# A nanobody against a bacterial biotin carboxyl carrier protein

The surface covered by the nanobody combined a proline-rich loop near the target's N-terminus with neighboring strands and turns, where aromatic side chains lay among charged ones. The target was the biotin carboxyl carrier protein of a bacterial acetyl-CoA carboxylase. All structures and binding outcomes here came from computational prediction, and none from experiment.

Target sequence: MSTMNAQLPGVFYRRPTPDHAPFVEVGGKVEPGQTIALIEVMKTYNEVKADRSGTVSRILLDDGDEVEAGQGIVEVDEV

Starting nanobody: EVQLQESGGGLVQAGGSLRLSCAASGSLKNYFVEGWYRQAPGKQREVVAVIFPGGGKFYVDSVKGRFTISRDNAKNTVYLQMNSLKPEDTAVYYCNVRPSFNTDGQEWGKGTLVTVSS

Computed backbone of the complex, before any changes:
């Protein structure tokens, strides 16, 4: 199990629009380069991309939560 | 402050292609979630594709591999390339821009009809 971290501080979003399902959900698979979240910094939305493969075990933040640089956002089981 | 004008809709046979255009009057630099939505007869409007300022893209599963969203910053225009069209893609297509994640300040185009015949 490992944790992917935010590289930017800002406002966290787990979905592309308010009316759509999240980029990833618990139990879903991720691959490197896959978008897993957005971080809003001064009205600029920055994609957060996975840097490893695995199955999502936890999503640590929700839409609208503040996030700090280096903070964990998604836990994965790399098994 | 921004006005959106769609074009490129029409009647096309199944398997065909169309390219939709959404021209913005004004700057899109304060809008960073740009997207295409569609509304089929008797259904609710749904997201089709979204493009982010960094160039990342999102597609609903039903159009993945067939549709491509893109942006031409010089022309202030967002495109939706629709290939391998199916009758199920028949809908009014709307472009949308938002200055933030929520719907405050979002702008919609008036829509362009796409009809896919079998």
């Amino acid at each position: 199990m490992s944790t992917m971290n935010a590289q930017l501080p800002g406002v966290f979003y787990r979905r592309p629009t308010p009316d759509h399902a999240p980029f990833v959900e618990v139990g879903g698979k991720v691959e490197p380069g896959q978008t897993i979240a957005l971080i809003e910094v001064m009205k600029t939305y920055n994609e957060v991309k996975a840097d490893r493969s695995g199955t999502v075990s936890r999503i640590l933040l929700d839409d609208g939560d503040e996030v700090e640089a280096g903070q964990g956002i998604v836990e994965v089981d790399e098994v | 402050e921004v006005q959106l004008q769609e074009s490129g809709g029409g009647l096309v046979q199944a398997g065909g292609s169309l390219r939709l255009s959404c021209a913005a009057s004004g700057s899109l630099k304060n809008y960073f979630v740009e997207g295409w939505y569609r509304q089929a007869p008797g259904k609710q409007r749904e997201v089709v594709a979204v493009i982010f300022p960094g160039g990342g893209k999102f597609y609903v599963d039903s159009v993945k591999g067939r549709f491509t969203i893109s942006r031409d910053n010089a022309k202030n225009t967002v495109y939706l390339q629709m290939n391998s069209l199916k009758p199920e893609d028949t809908a009014v297509y709307y472009c949308n821009v938002r200055p933030s994640f929520n719907t405050d300040g979002q702008e919609w185009g008036k829509g362009t009809l796409v009809t896919v015949s079998s």

Residues are numbered sequentially along each chain, not by an antibody convention. The starting nanobody could not be placed on the target with confidence. Each trial made one mutation in the best design so far and was compared with that design.

## CDR3 and CDR1

In trial 1, R98D was predicted to be damaging. It reversed a charge in the binder's CDR3, replacing a long basic side chain with a short acidic one. Neither version had a reliable binding geometry, so no particular contact could be blamed. Arg98 stayed.

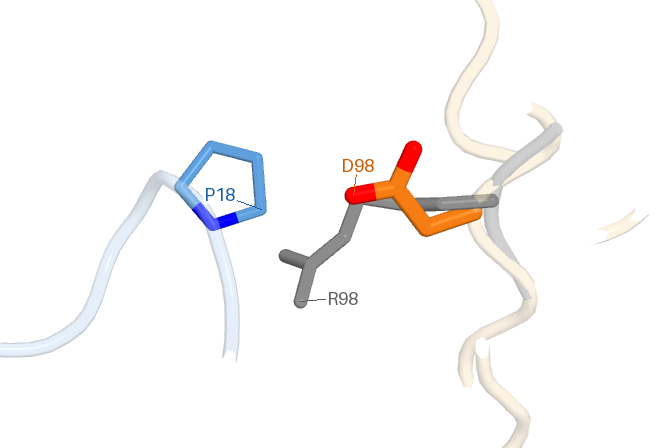
R98D near target Pro18, with the old binder laid onto the new pose; in the close-ups, the old side chain is gray, the new one orange and target residues blue. Only one of the repeated predictions is pictured each time, with dashes for its possible hydrogen bonds; some don't hold up in repeat predictions, and the text doesn't count them.

In trial 2, F101W, also in CDR3, was favored by the calculation and carried forward. With Phe101 the binder's placement had been uncertain, whereas Trp101 settled against the target's Tyr13, Arg15, Pro16, Thr17, Pro18, Tyr45 and Asp63. It hydrogen-bonded to the backbone of Arg15 and Pro16, and its own backbone formed a hydrogen bond with Tyr45. An indole offers a broader face than a phenyl ring and adds an NH donor, which probably suited a site lined with both rings and backbone carbonyls.

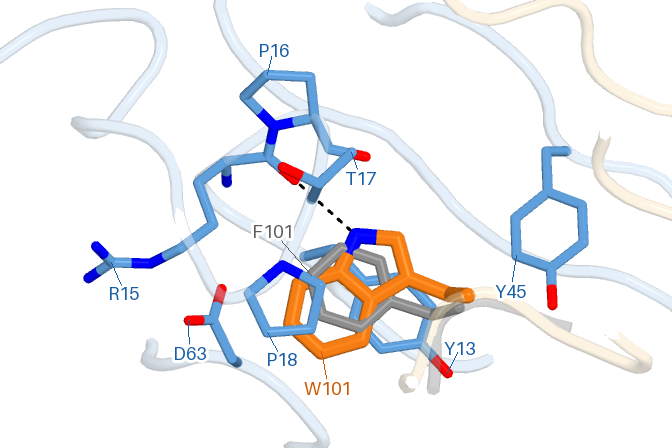
F101W with target Tyr13, Arg15, Pro16, Thr17, Pro18, Tyr45 and Asp63.

Trial 3 introduced K29S in CDR1, and the predicted outcome was essentially unchanged. Neither lysine nor serine held a lasting contact with the target, so the length and charge of this side chain seemed to matter little. The best design so far kept Lys29.

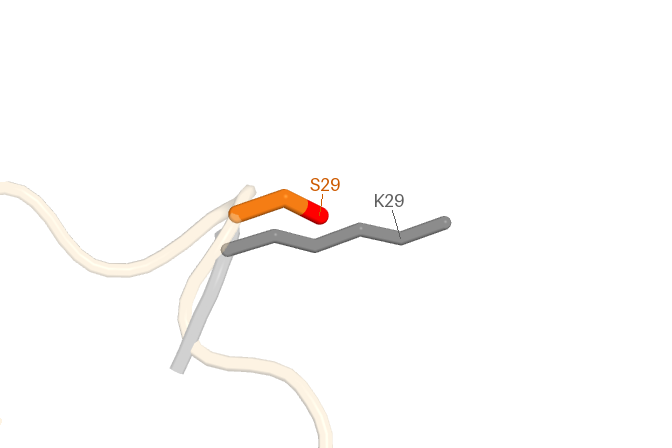
K29S, with no target residue close enough to be drawn.

## The CDR2 and CDR3 surfaces

F58N, in trial 4, was computed to be unfavorable. Phe58, in the binder's CDR2, had rested against the target's Pro16, His20 and Phe23, and with asparagine there the complex was no longer well defined. A small polar amide was presumably a poor substitute for a flat hydrophobic ring among these cyclic side chains. Phe58 was retained.

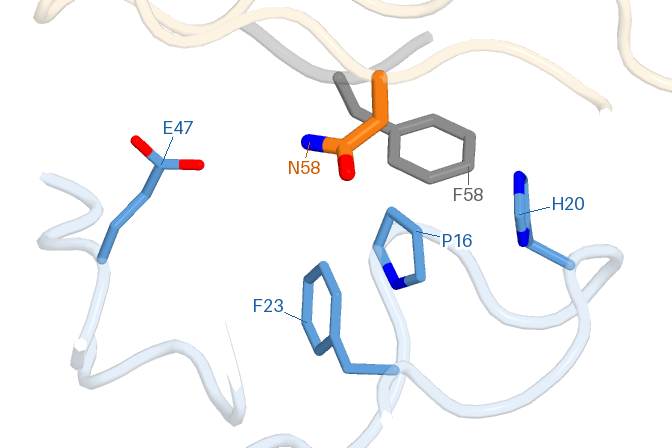
F58N with target Pro16, His20, Phe23 and Glu47.

The CDR3 mutation T103N in trial 5 was predicted to be tolerated, with no net gain. Like the threonine, Asn103 lay against the target's Pro18, and it added a hydrogen bond to Asp19. Elsewhere, binder Phe58 lost its contact with target Phe23. The two changes may have offset each other, or the new bond may have been worth little in competition with water. The mutation was not kept.

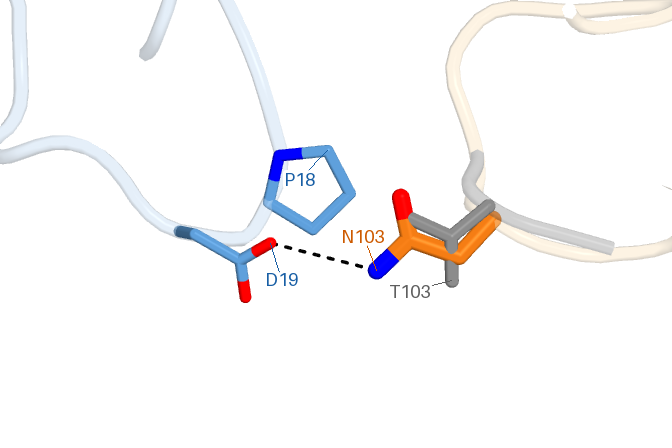
T103N beside target Pro18 and Asp19.

Trial 6, S100G, made no appreciable difference to the calculation. Ser100 in CDR3 had only grazed the target's Tyr45, and glycine did the same. The serine hydroxyl apparently contributed little, and the best design so far was left as it was.

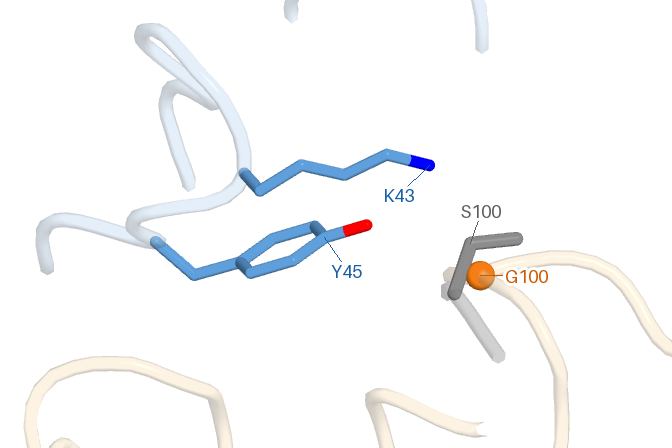
S100G with target Lys43 and Tyr45.

For G54L in trial 7, the prediction was likewise neutral. Gly54 in CDR2 had been in marginal contact with the target's Thr44, and the larger leucine found no steady partner. Binder Phe52 gained a contact with target Pro16, while binder Trp101 and Thr103 lost theirs with Pro16 and Pro18, respectively. The packing was rearranged without evident benefit, and Gly54 remained.

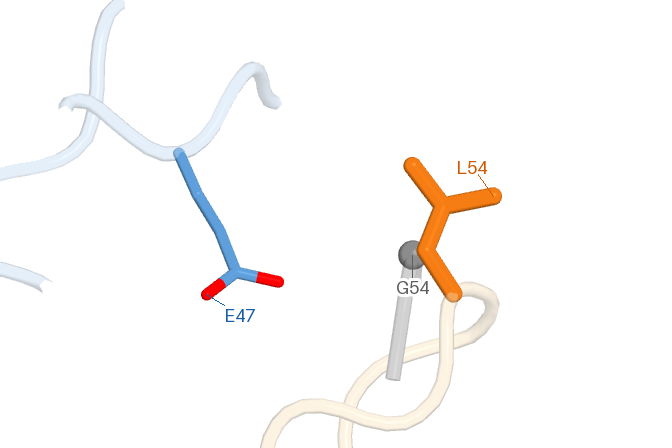
G54L near target Glu47, with the old binder laid onto the new pose.

## Binder positions 98, 101 and 58

In trial 8, R98S was predicted to be severely damaging and was discarded. Binder Arg98 had only brushed the target's Thr17, yet with serine the nanobody could no longer be placed reliably. So light a contact did not explain so large an effect. Since aspartate had also fared worse, the arginine's reach or positive charge probably mattered, perhaps because the neighboring target loop carried the acidic Asp19.

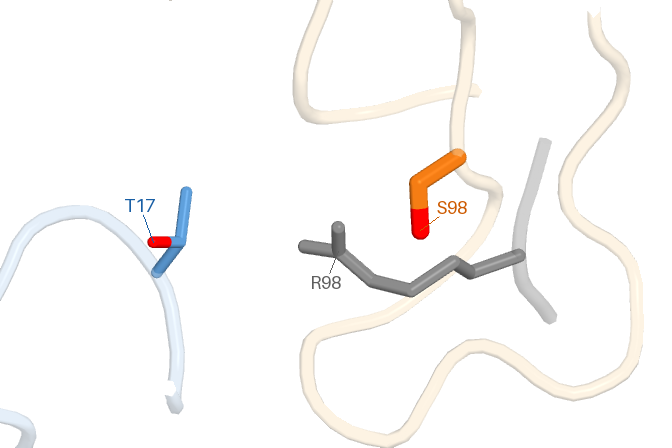
R98S beside target Thr17.

The calculation strongly disfavored W101Q in trial 9. Binder Trp101 had filled the site between the target's Tyr13, Tyr45, Asp63 and the Arg15 to Pro18 segment, whereas the glutamine variant had no dependable binding geometry. Glutamine can donate a hydrogen bond but lacks a ring, and the original phenylalanine had a ring but no donor. The site seemed to need the size and combined chemistry of tryptophan, which stayed.

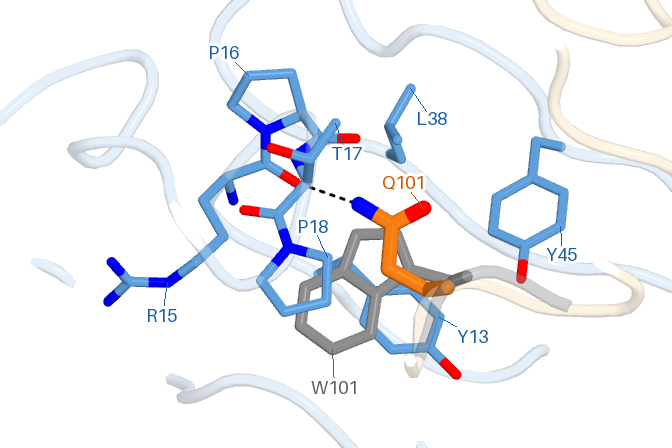
W101Q with target Tyr13, Arg15, Pro16, Thr17, Pro18, Leu38 and Tyr45.

F58G, in trial 10, was computed to be highly unfavorable. It removed the entire binder side chain that had covered the target's Pro16, His20 and Phe23, and the placement became uncertain. Glycine would leave that patch bare and might also loosen the CDR2 backbone. Phe58 was kept.

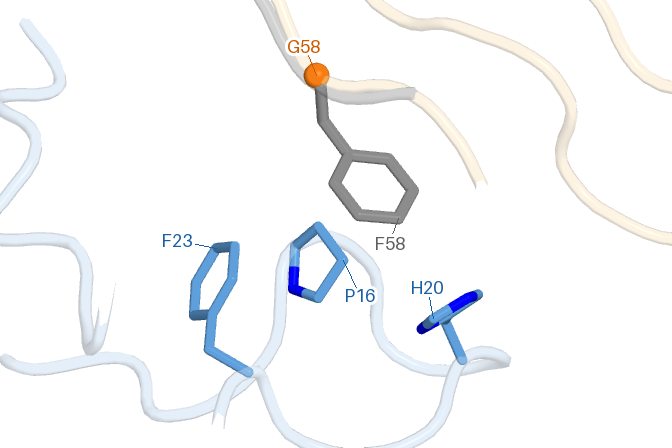
F58G with target Pro16, His20 and Phe23, the variant laid onto the earlier design's pose.

Trial 11 tested F58L, which was predicted to be damaging, though less severely than the glycine mutation. Leucine preserved the hydrophobic character of binder Phe58, but the defined fit against the target's Pro16, His20 and Phe23 was again lost. Hydrophobicity alone appeared insufficient, perhaps because a branched side chain could not reproduce the flat face of the ring. Leucine was not adopted.

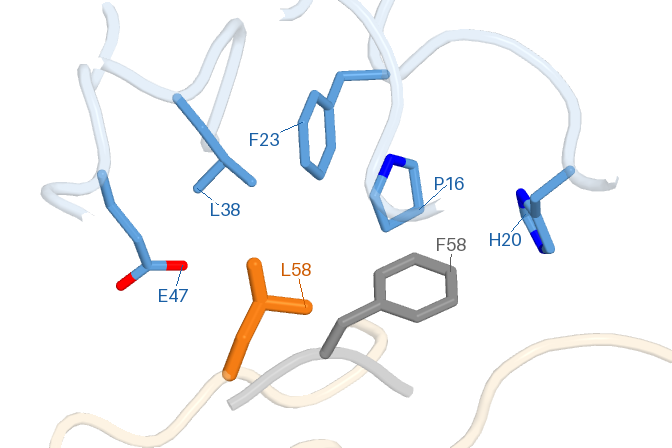
F58L with target Pro16, His20, Phe23, Leu38 and Glu47.

## CDR2 and the proline-rich loop

In trial 12, F52L was predicted to be advantageous, and it became part of the best design so far. Phe52 in CDR2 had lain against the target's Leu38 and Tyr45; Leu52 instead met Glu47, and the nanobody shifted on the surface. Binder Phe32 now reached target Tyr45, binder Val33 reached Thr17, and the framework residue Tyr37 hydrogen-bonded to target Asp19. In exchange, binder Trp101 no longer lay against Pro16, nor binder Thr103 against Pro18. The smaller side chain probably allowed a better overall seating, so the gain need not have come from leucine's own contact.

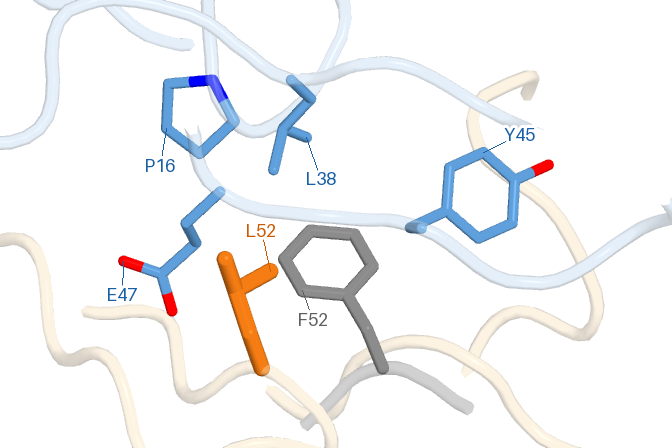
F52L with target Pro16, Leu38, Tyr45 and Glu47.

Trial 13 repeated F58L with Leu52 in place, and the calculation again disfavored it. In the shifted complex, binder Phe58 had covered the target's Pro16, His20, Phe23 and Thr35. This time the leucine variant held a defined position, but it did not reach Thr35. Binder Val50 also lost its contact with target Pro16, and binder Arg98 lost a salt bridge to Asp19. New contacts from binder Phe32, Leu52 and Arg98 to target Leu38, Phe23 and Thr17, respectively, apparently did not compensate, and Phe58 stayed.

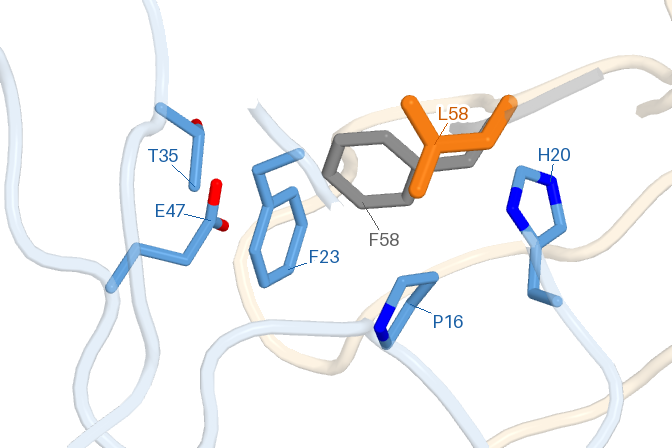
F58L in the Leu52 background, with target Pro16, His20, Phe23, Thr35 and Glu47.

With F58R in trial 14, the computed result was very unfavorable. The contacts of binder Phe58 with the target's Pro16, His20, Phe23 and Thr35 gave way to an unresolved binding geometry. Arginine has a planar tip, but it is long, flexible and charged, and was probably costly to bury against this largely nonpolar patch. It was rejected.

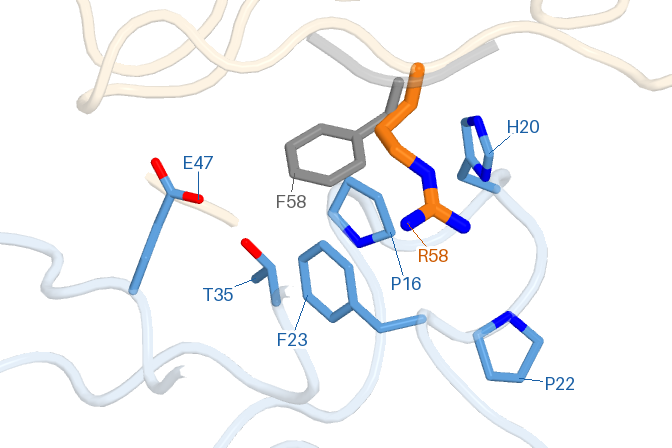
F58R with target Pro16, His20, Pro22, Phe23, Thr35 and Glu47.

F58W in trial 15 was also predicted to be severely damaging. Although tryptophan kept an aromatic ring at this binder position, the fit that phenylalanine had made with the same target patch was not reliably recovered. The indole may simply have been too large. With smaller, polar, charged and larger replacements all faring worse, the site appeared to select for shape as well as chemistry, and Phe58 remained.

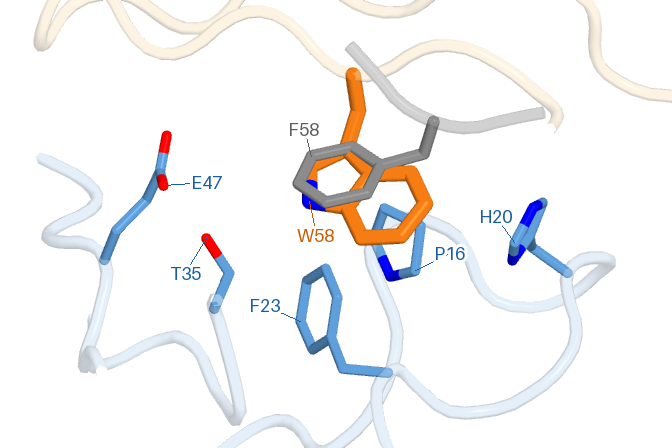
F58W with target Pro16, His20, Phe23, Thr35 and Glu47.

## Along the target's Tyr45 and Glu47

In trial 16, S100F was computed to be favorable and was carried forward. Like the serine before it, Phe100 in CDR3 only skimmed the target's Tyr45, so its own contacts did not explain the gain. Elsewhere, binder Phe32 picked up target Leu38 and binder Arg98 closed on Thr17, although both contacts had also appeared in the disfavored variant of trial 13. Given that glycine had been neutral in an earlier background, the bulky ring may have supplied something neither small residue could, such as support for the CDR3 conformation.

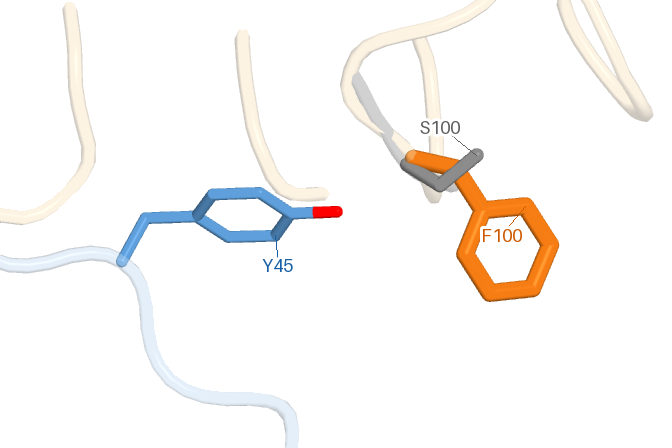
S100F beside target Tyr45.

In trial 17, G56S was favored by the calculation and retained. Gly56 in CDR2 had made only a glancing contact with the target's Glu47, whereas Ser56 formed a hydrogen bond to it. A small hydroxyl is a good partner for a nearby carboxylate, and it probably added this interaction without crowding the loop.

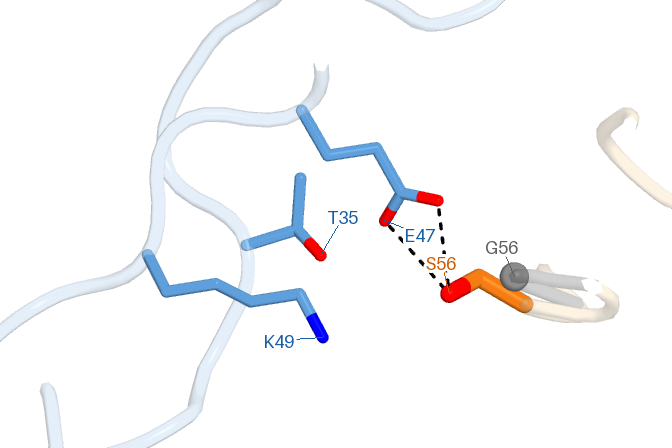
G56S with target Thr35, Glu47 and Lys49.

## The assembled interface

The best design overall carried F101W/F52L/S100F/G56S. The calculation favored it by a wide margin over the starting nanobody, and its interface was predicted with confidence.

Final nanobody: EVQLQESGGGLVQAGGSLRLSCAASGSLKNYFVEGWYRQAPGKQREVVAVILPGGSKFYVDSVKGRFTISRDNAKNTVYLQMNSLKPEDTAVYYCNVRPFWNTDGQEWGKGTLVTVSS

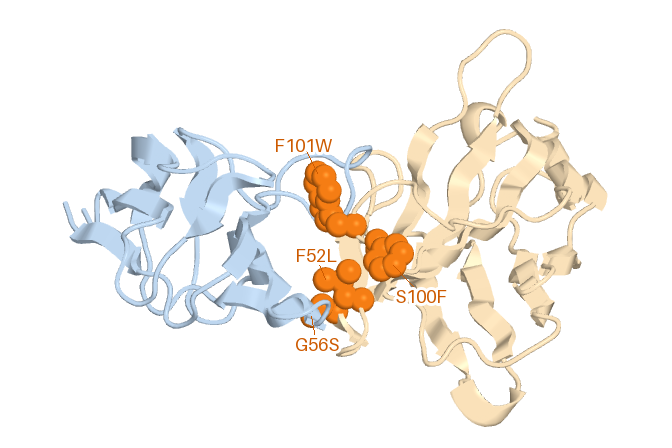
The whole final complex, with the target in pale blue, the binder in pale orange and the side chains that differ from the start as orange spheres.

The predictions favored a binder that gripped the target's proline-rich loop with distinct aromatic anchors. Position 101 called for tryptophan, which in the final complex contacted the target's Tyr13, Arg15, Thr17, Pro18, Tyr45 and Asp63, hydrogen-bonding to the backbone of Arg15 and, through its own backbone, to Tyr45. Position 58 called for phenylalanine over the target's Pro16, His20, Phe23 and Thr35. Arginine was preferred at position 98, where it lay along target Thr17 and formed a salt bridge with Asp19, which also accepted a hydrogen bond from binder Tyr37.

Around these residues, the calculation preferred leucine at position 52 and a small hydrogen-bonding serine at 56, both facing target Glu47, and phenylalanine at 100, which ended up against target Lys43. Binder Phe32, Val33, Val47 and Val50 completed the packing against target Tyr45, Thr17, His20 and Pro16, respectively, though none was tested by mutation.

The changes to avoid, according to the predictions, were a short or acidic side chain at binder position 98, loss of the indole at 101, and departures from phenylalanine at 58, even to a larger aromatic ring. The mutations tried at positions 29, 54 and 103 brought no predicted benefit.